Interviewer: What chemical problem does this site pose?

Designer: The target is photosystem reaction center subunit H from a Halobacteriales archaeon. Its site mixes greasy helix and strand surfaces with acidic side chains and exposed backbone, so an antibody must cover hydrocarbon while still satisfying polar groups. All structures and outcomes here are computed, not measured, with each effect judged by comparing modelled interfaces.

Interviewer: The target sequence is: MTDILAQNLIEKGVMRNDGKEMGTLENITVDLQTGKLESIVVRPKEDIVQSDFEGYDKNSEGNFLVPVGLVESVTDNIMVKDIKELMS

The starting antibody is: VH: EVQLLESGGGVVQPGGSLRLSCAASGFTFSDHYMNWVRQAPGRGLEWVSAIDDSGGTIYYADSVKGRFTISRDNSKNTLYLQMNSLRAEDTAVYYCAKASTMDLGYYTLIVINYWGQGTLVTVSS VL: DIVMTQSPLSLPVTPGEPASISCRSSQSVLYGNALTLLDWYLQKPGQSPQLLIYLRTSRHSGVPDRFSGSGSGTDFTLKISRVEAEDVGVYYCMQSLQYPYTFGQGTRLEIK

Co-folded model of the target and the binder:
């Protein structure tokens, strides 16, 4: 889906494809020179199991940084690939 | 367990040719990108070439373009490097290396995660 | 080409003490403002290289937790919290953002 309004993404839940809840959408970054979306900024769920989400970078506020290429779909939630699948 | 076993190294004169082979086991070879990386005696690591899982996309370091050809046979779980017009500076241990990948749409994330034990190529008169 | 520069090139360490190896890239190795494509390898004496750390901070399977990766921008660090005799070898950083993939010159860690 390439034409979702940004306001509809605010505060959506972010989940891995296997159903594990990562958190909620805090923000989206854009490359100002190209206008392309770069990454989503995800505020972690309070009771998050840290070992489930190793491999994702975090910003200085402790939010996950997920490149938009890992986003597989947007339904009731934003669904992302598990970066650990790289080594499986 | 992942195993990569290189063979085909030896001593050759400048201008000569060698064909390296890498036998792979312990993983689904046809699902993985493969690489050659070399190390001149007493020196650091230099990436040489990569090939995607199907053989459809191939990359070379500038120092070997036009002289080396990477290929693979997925039915035999074997990676190859045909080296032609060899020069003294090609003298090195050549490592076969497996990569894991993740498709990010317009970009493929790659990590070289397992290496063979290497085969020595010596180019000297 | 992205040039990877390591320091120091030689690192004598007393067993049980920490060690720190620096790697600097000539340009960003960041993909999508989110993933840092910076890997670390160890080549023990007489052996082939082995992966230690990928994506700047992630330990490869079987790598002890005394190894950690960090850094930001173009400056990256591999730390060993307590050096053991088995840690001897040459450490390489590598960028995998773009071809050709490039390695640092190597840092030789030795027991003094």
């Amino acid at each position: 889906m390439t034409d979702i309004l940004a306001q509809n993404l605010i505060e959506k839940g972010v989940m891995r494809n296997d159903g594990k809840e990562m958190g909620t959408l805090e923000n989206i970054t854009v490359d100002l020179q190209t206008g392309k979306l770069e990454s989503i900024v995800v505020r972690p769920k309070e009771d998050i199991v840290q070992s489930d989400f190793e491999g994702y970078d975090k910003n200085s506020e402790g939010n996950f940084l997920v490149p938009v290429g890992l986003v597989e779909s947007v339904t009731d939630n934003i669904m992302v690939k598990d970066i650990k699948e790289l080594m499986s | 367990e992942v195993q990569l076993l290189e063979s085909g190294g030896g001593v050759v004169q400048p201008g000569g040719s060698l064909r390296l082979s890498c036998a792979a086991s312990g993983f689904t070879f046809s699902d993985h990108y493969m690489n050659w990386v070399r190390q001149a005696p007493g020196r650091g690591l230099e990436w040489v070439s990569a090939i995607d899982d199907s053989g459809g996309t191939i990359y070379y370091a500038d120092s070997v373009k036009g002289r080396f050809t990477i290929s693979r046979d997925n039915s035999k779980n074997t990676l190859y490097l045909q080296m032609n017009s060899l020069r003294a500076e090609d003298t090195a241990v050549y490592y076969c290396a497996k990569a894991s990948t993740m498709d990010l749409g317009y970009y493929t994330l790659i990590v070289i995660n397992y290496w063979g034990q290497g085969t020595l190529v010596t180019v000297s008169s | 080409d992205i040039v990877m520069t390591q320091s120091p090139l030689s690192l004598p360490v007393t067993p049980g003490e920490p060690a720190s190896i620096s790697c600097r890239s000539s340009q960003s190795v960041l993909y999508g403002n989110a993933l840092t494509l910076l890997d670390w390898y160890l080549q023990k004496p007489g052996q082939s290289p082995q992966l230690l750390i990928y994506l700047r901070t992630s330990r490869h399977s079987g790598v002890p937790d005394r190894f950690s990766g960090s850094g930001s921008g173009t400056d990256f660090t591999l730390k060993i919290s307590r050096v053991e005799a088995e840690d001897v070898g040459v450490y390489y950083c590598m960028q995998s953002l773009q071809y050709p993939y490039t390695f640092g010159q190597g840092t030789r860690l030795e027991i003094k």

How do they meet?

Designer: Numbering runs sequentially along each chain, and residues without VH or VL belong to the target. CDR-H3 covers Leu70, Ile83, Leu86 and Met87 in the helices. CDR-L1 lies against the strand from Leu65 to Pro67, while VL Thr36 and VL Arg56 hold Asp57. Each mutant is built on the incumbent, the best design so far, and compared with it.

Interviewer: What does VL Leu35Lys/Arg56Lys do?

Designer: Predicted binding is sharply reduced. VL Leu35 rests on Pro67 and VL Arg56 forms a salt bridge with Asp57, but the mutant has no reliable pose. Putting charge on a nonpolar contact could be costly, as could losing arginine's broad hydrogen-bonding group.

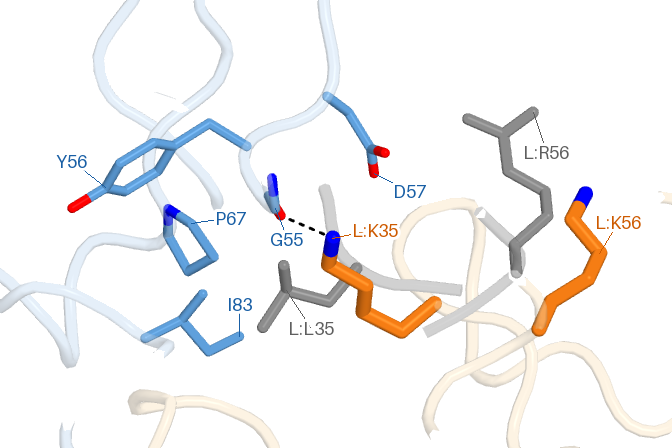
VL Leu35Lys/Arg56Lys near Asp57 and Pro67, with old side chains gray, new ones orange and target residues blue. Throughout, dashed lines are the polar contacts of just the one model drawn; the text follows the consensus of the predictions, so the two can differ.

Interviewer: And VL Tyr31Met/Leu55Pro?

Designer: It scores far below the incumbent. VL Tyr31 only grazes Pro67, whereas VL Leu55 sits against Ile83. The model cannot place the mutant with confidence. Proline may distort CDR-L2, though the two mutations cannot be separated.

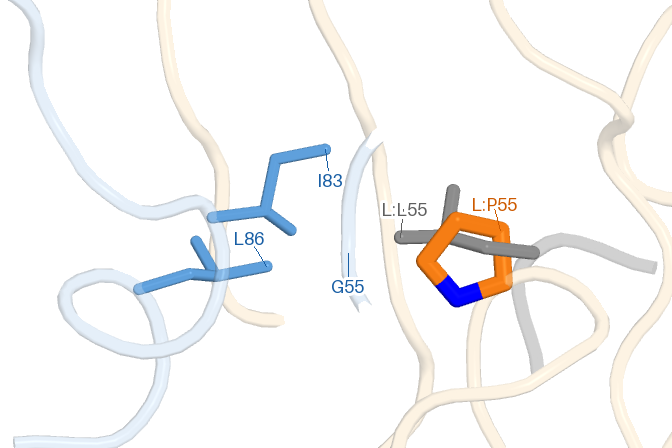
VL Leu55Pro with Gly55, Ile83 and Leu86.

Interviewer: How about VH Leu104Tyr with VL Ser58Arg?

Designer: That is much less likely to bind, by the model. VH Leu104 covers Gly69 and Leu70, and VL Ser58 brushes Gly55. Both replacements are larger and might crowd the interface, but no dependable pose emerges to show it.

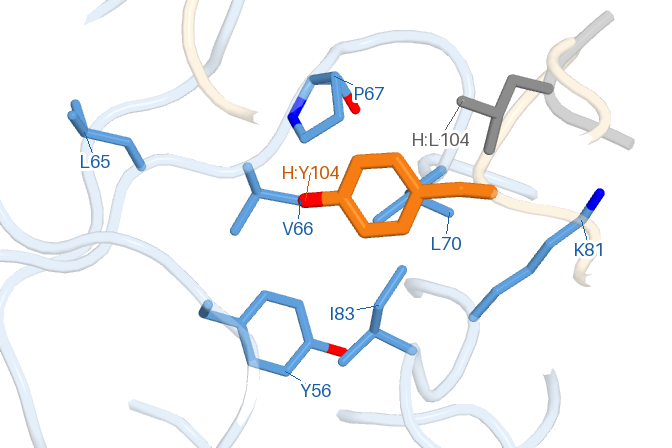
VH Leu104Tyr laid onto the earlier pose, near Pro67, Leu70 and Ile83.

Interviewer: What about VH Leu104Met with VL Arg56Tyr?

Designer: Predicted binding is essentially unchanged, but the antibody docks differently. VH Met104 meets Leu5 instead of Gly69 and Leu70. VL Tyr56 trades the Asp57 salt bridge for a hydrogen bond to Glu26 and contact with Asn27. That says little about either residue's fit at the original site, and the incumbent stays.

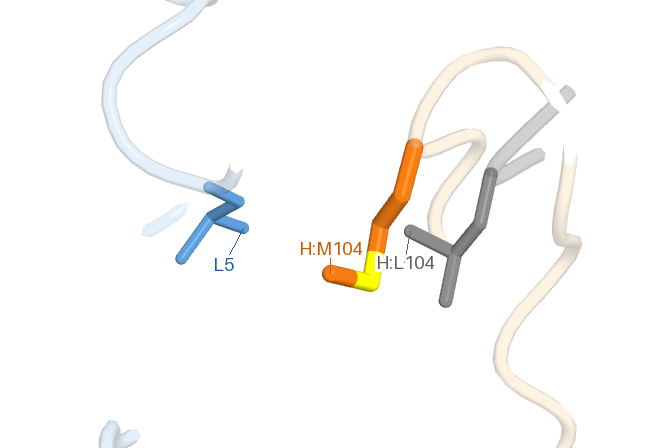
VH Leu104Met beside Leu5, with the old binder laid onto the new pose.

Interviewer: And VH Leu104His/Asn113Pro?

Designer: It scores about level with the incumbent, again in a different pose. VH His104 lies against Leu5, and VH position 113 moves from Met87 to Leu32. Neither mutation is kept.

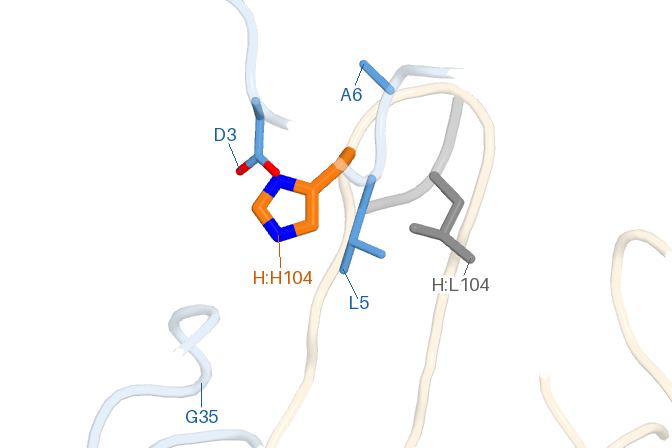
VH Leu104His near Asp3, Leu5 and Ala6, with the old binder laid onto the new pose.

Interviewer: What happens with VH Ser100His alone?

Designer: Predicted binding falls steeply. This CDR-H3 serine nestles against Leu86 and hydrogen-bonds to its backbone, while histidine leaves the pose uncertain. A ring is probably too bulky for that close approach.

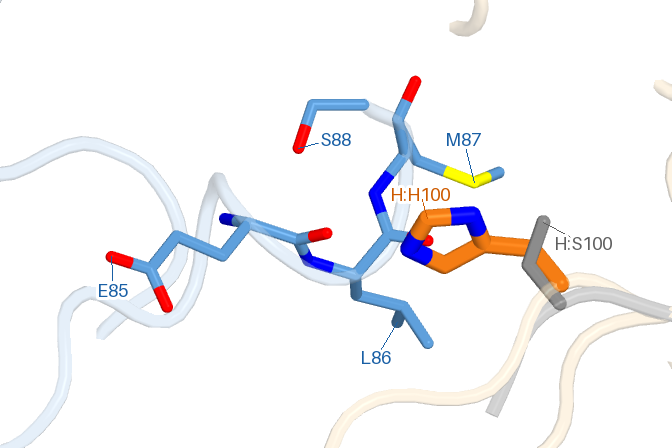
VH Ser100His laid onto the earlier pose, near Leu86 and Met87.

Interviewer: And VH Gly56Asp with VL Ala34Ser?

Designer: The model sees no real difference. VH position 56 makes no lasting contact either way. VL Ser34 retains Leu65 and Pro67, loses Val66, and hydrogen-bonds to Ser39 and, backbone to backbone, Asp57. VL Asn33 gains bonds to Thr29 and Ser39. Extra hydrogen bonds need not pay, since polar groups give up water to form them. The incumbent stands.

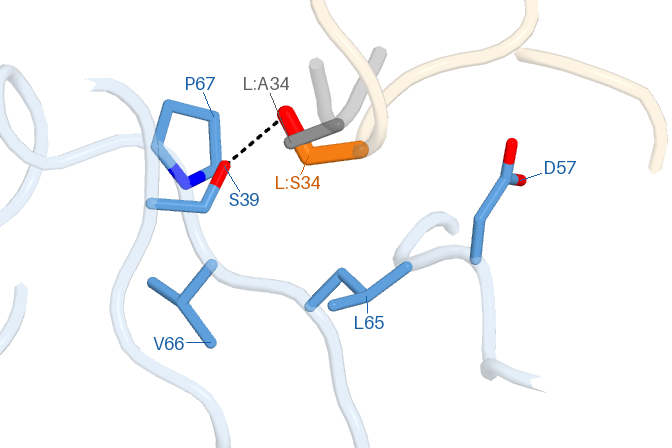
VL Ala34Ser with Ser39, Asp57 and Leu65 to Pro67.

Interviewer: What of VH Ser100Tyr with VL Tyr31Leu?

Designer: It scores below the incumbent. With no trustworthy pose, neither the bond to Leu86 nor the light touch on Pro67 can be confirmed. This fits a dislike of rings at VH position 100, though the VL mutation may contribute.

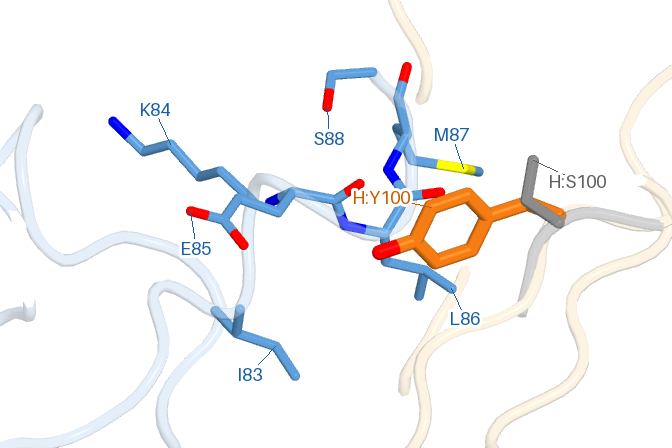
VH Ser100Tyr laid onto the earlier pose, beside Ile83 to Ser88.

Interviewer: And VL Gly32Arg/Thr36Tyr?

Designer: Predicted binding is reduced. VL Gly32 skims Glu38 and Ser39, and VL Thr36 hydrogen-bonds to Asp57. The mutant finds no convincing placement, perhaps because these large side chains do not fit, despite the acids near the arginine.

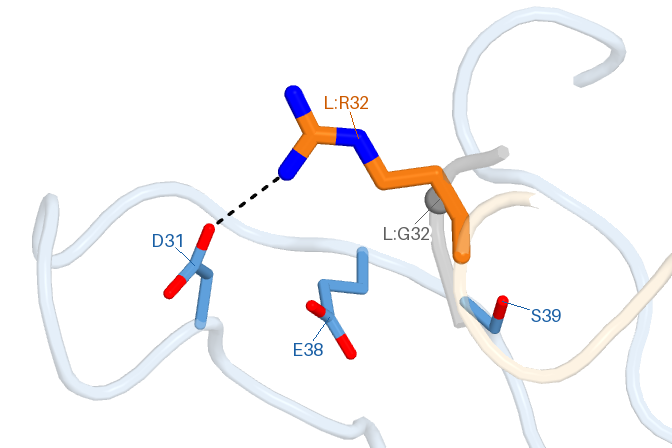
VL Gly32Arg with Asp31, Glu38 and Ser39.

Interviewer: How does VH Ser100Asn with VL Asn33Ser fare?

Designer: Predicted binding is improved, making this the new incumbent. VH Asn100 preserves both the packing and the backbone bond at Leu86. VL Ser33 hydrogen-bonds to Glu38, which asparagine merely leaned on. The backbones of VL Gly32 and VL Ala34 also gain bonds to Ser39 and Asp57, respectively. CDR-L1 seems better seated, but neither mutation can take sole credit.

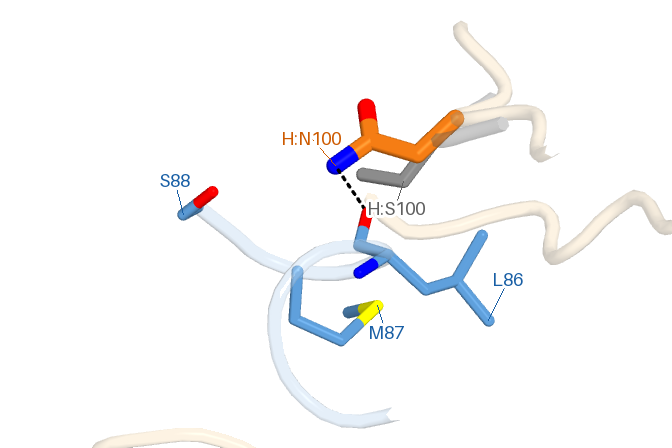
VH Ser100Asn with Leu86, Met87 and Ser88.

Interviewer: What about VL Tyr31Arg/Ser58Tyr?

Designer: By the model, it is less likely to bind. VL Tyr58 reaches Gly55, Ile83 and Lys84, and VH Leu104 gains contact with Gly69. However, VL Arg31 drifts off Pro67, VH Met102 loses Leu70 and Ile83, and VL Gly32 loses its Ser39 bond. The losses apparently outweigh the gains.

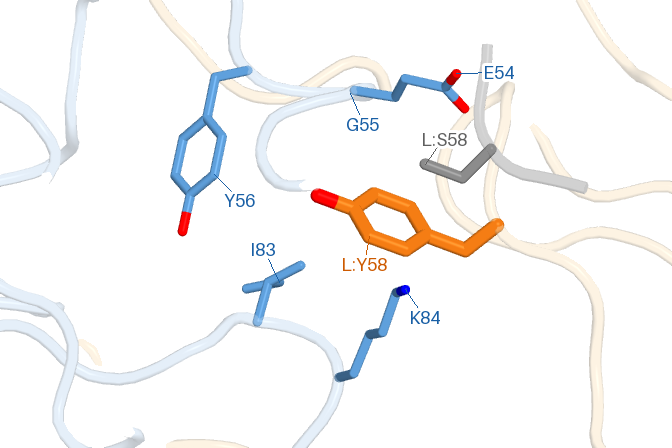
VL Ser58Tyr with Glu54, Gly55, Ile83 and Lys84.

Interviewer: And VH Thr101Val?

Designer: Predicted binding holds steady, so threonine stays. It only brushes Leu86, and valine makes no consistent contact. Its neighbors rearrange in what looks like an even trade: VH Asn100 loses packing against Leu86, VH Met102 swaps Leu70 and Ile83 for Met87, and VH Tyr106 gains Asp31.

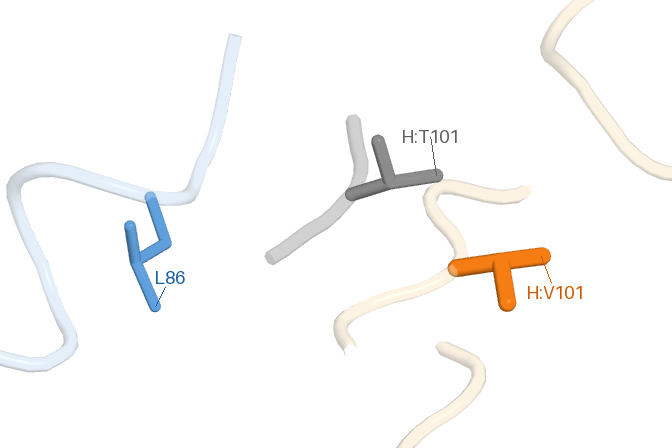
VH Thr101Val beside Leu86.

Interviewer: What does VL Ser58Ile do?

Designer: It scores above the incumbent and replaces it. Serine hardly reaches Glu54 and Gly55, whereas isoleucine packs against both and against Lys84. Charged residues have hydrocarbon stems, and a branched nonpolar side chain plausibly covers those along with the exposed glycine.

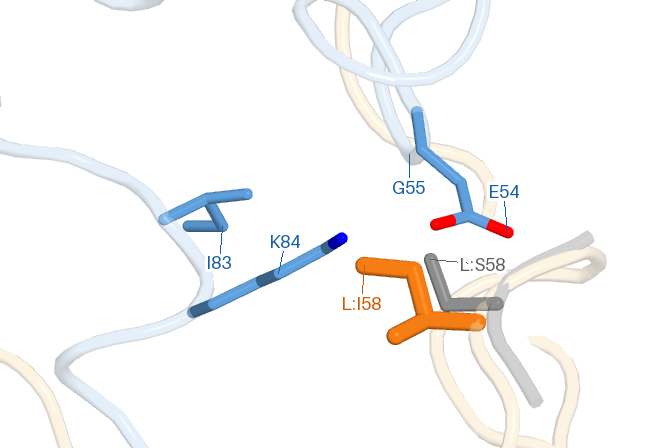
VL Ser58Ile with Glu54, Gly55, Ile83 and Lys84.

Interviewer: And VL Ala34Ser/Ile58Ser?

Designer: Predicted binding drops. VL Ser34 keeps alanine's contacts and adds Val66, but VL Ser58 retains only Glu54. Losing Gly55 and Lys84 is the likelier cause, given what isoleucine achieves alone.

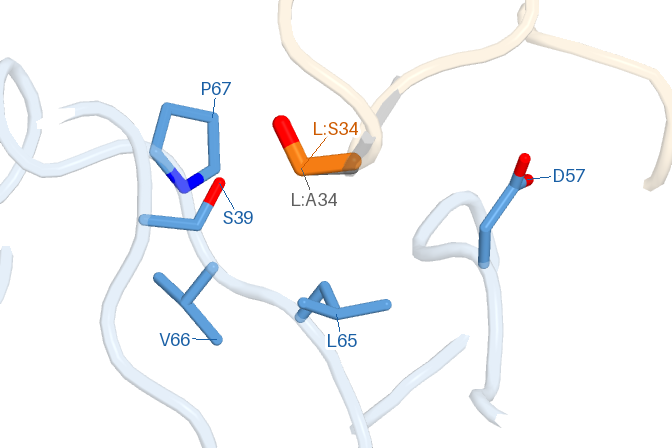
VL Ala34Ser with Ser39, Asp57 and the Leu65 to Pro67 strand.

Interviewer: What about VL Ile58Asn?

Designer: That scores well below the incumbent. Asparagine makes only glancing contact with Glu54, Gly55 and Lys84, and VL Leu35 loses Tyr56. The two side chains are similar in size, so nonpolar character and shape seem to be what counts.

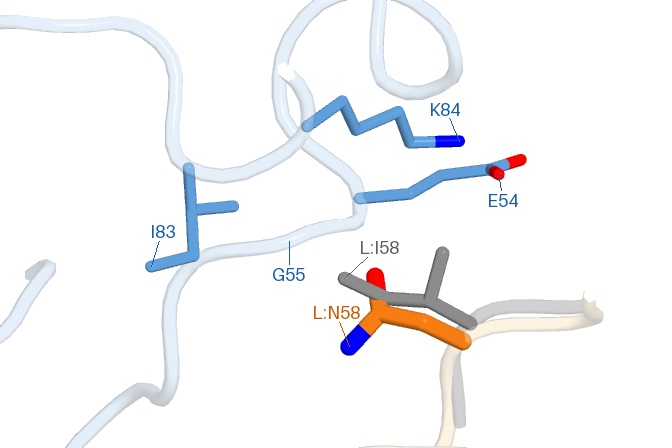
VL Ile58Asn with Glu54, Gly55, Ile83 and Lys84.

Interviewer: And VH Thr57Glu with VL Gly32Ala?

Designer: The model finds it more likely to bind, and both mutations carry forward. VL Ala32 keeps the backbone bond to Ser39 and adds packing against Glu38. VH position 57 stays clear of the target before and after. The added methyl is the visible explanation, but it is not tested alone.

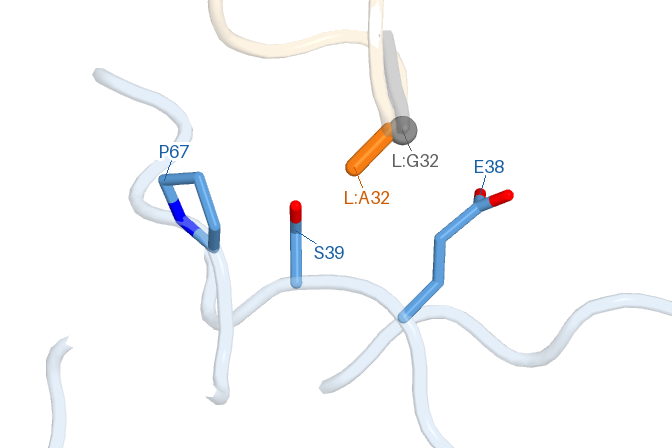
VL Gly32Ala with Glu38, Ser39 and Pro67.

Interviewer: What does VH Ser54Gly do?

Designer: Predicted binding is about the same. Neither residue at this CDR-H2 position engages the target consistently, and serine is retained.

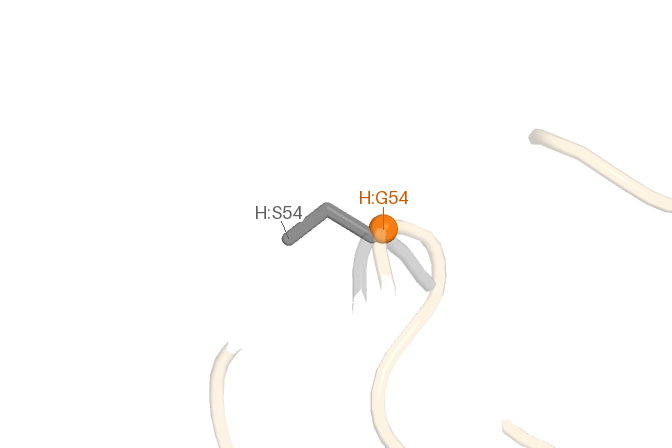
VH Ser54Gly, with no target residue close enough to draw.

Interviewer: Which design is best overall?

Designer: The one carrying VH Thr57Glu/Ser100Asn and VL Gly32Ala/Asn33Ser/Ser58Ile. Its predicted binding is greatly improved over the start, although its modelled interface is only moderately confident.

Its sequence is: VH: EVQLLESGGGVVQPGGSLRLSCAASGFTFSDHYMNWVRQAPGRGLEWVSAIDDSGGEIYYADSVKGRFTISRDNSKNTLYLQMNSLRAEDTAVYYCAKANTMDLGYYTLIVINYWGQGTLVTVSS VL: DIVMTQSPLSLPVTPGEPASISCRSSQSVLYASALTLLDWYLQKPGQSPQLLIYLRTIRHSGVPDRFSGSGSGTDFTLKISRVEAEDVGVYYCMQSLQYPYTFGQGTRLEIK

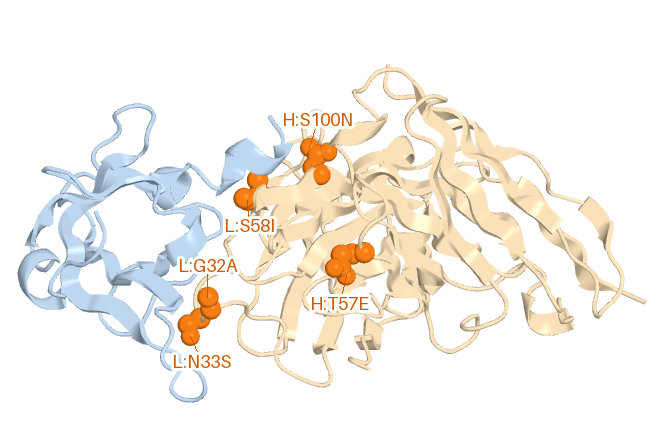
The final complex, with the target pale blue, the binder pale orange and side chains that differ from the start as orange spheres.

Interviewer: So what does this target want from a binder?

Designer: The predictions favor nonpolar cover for the helices. VH Met102, Leu104, Leu109 and Val111, with VL Tyr54 and Leu55, supply it over Leu70, Ile83, Leu86 and Met87. VH position 100 suits a compact polar residue, serine or asparagine, bonded to the Leu86 backbone.

In CDR-L1 they favor small residues at VL positions 32 to 34, allowing backbone bonds to Ser39 and Asp57, with VL Tyr31 and Leu35 against Pro67. VL Thr36 and Arg56 remain the polar partners of Asp57. The clearest single preference is isoleucine at VL position 58, covering Glu54, Gly55 and Lys84.

They argue against rings at VH position 100 and small polar residues at VL position 58. Less firmly, because the evidence comes from paired mutations, they disfavor bulk at VL positions 32 and 36, charge at VL positions 31 and 35, and proline at VL position 55.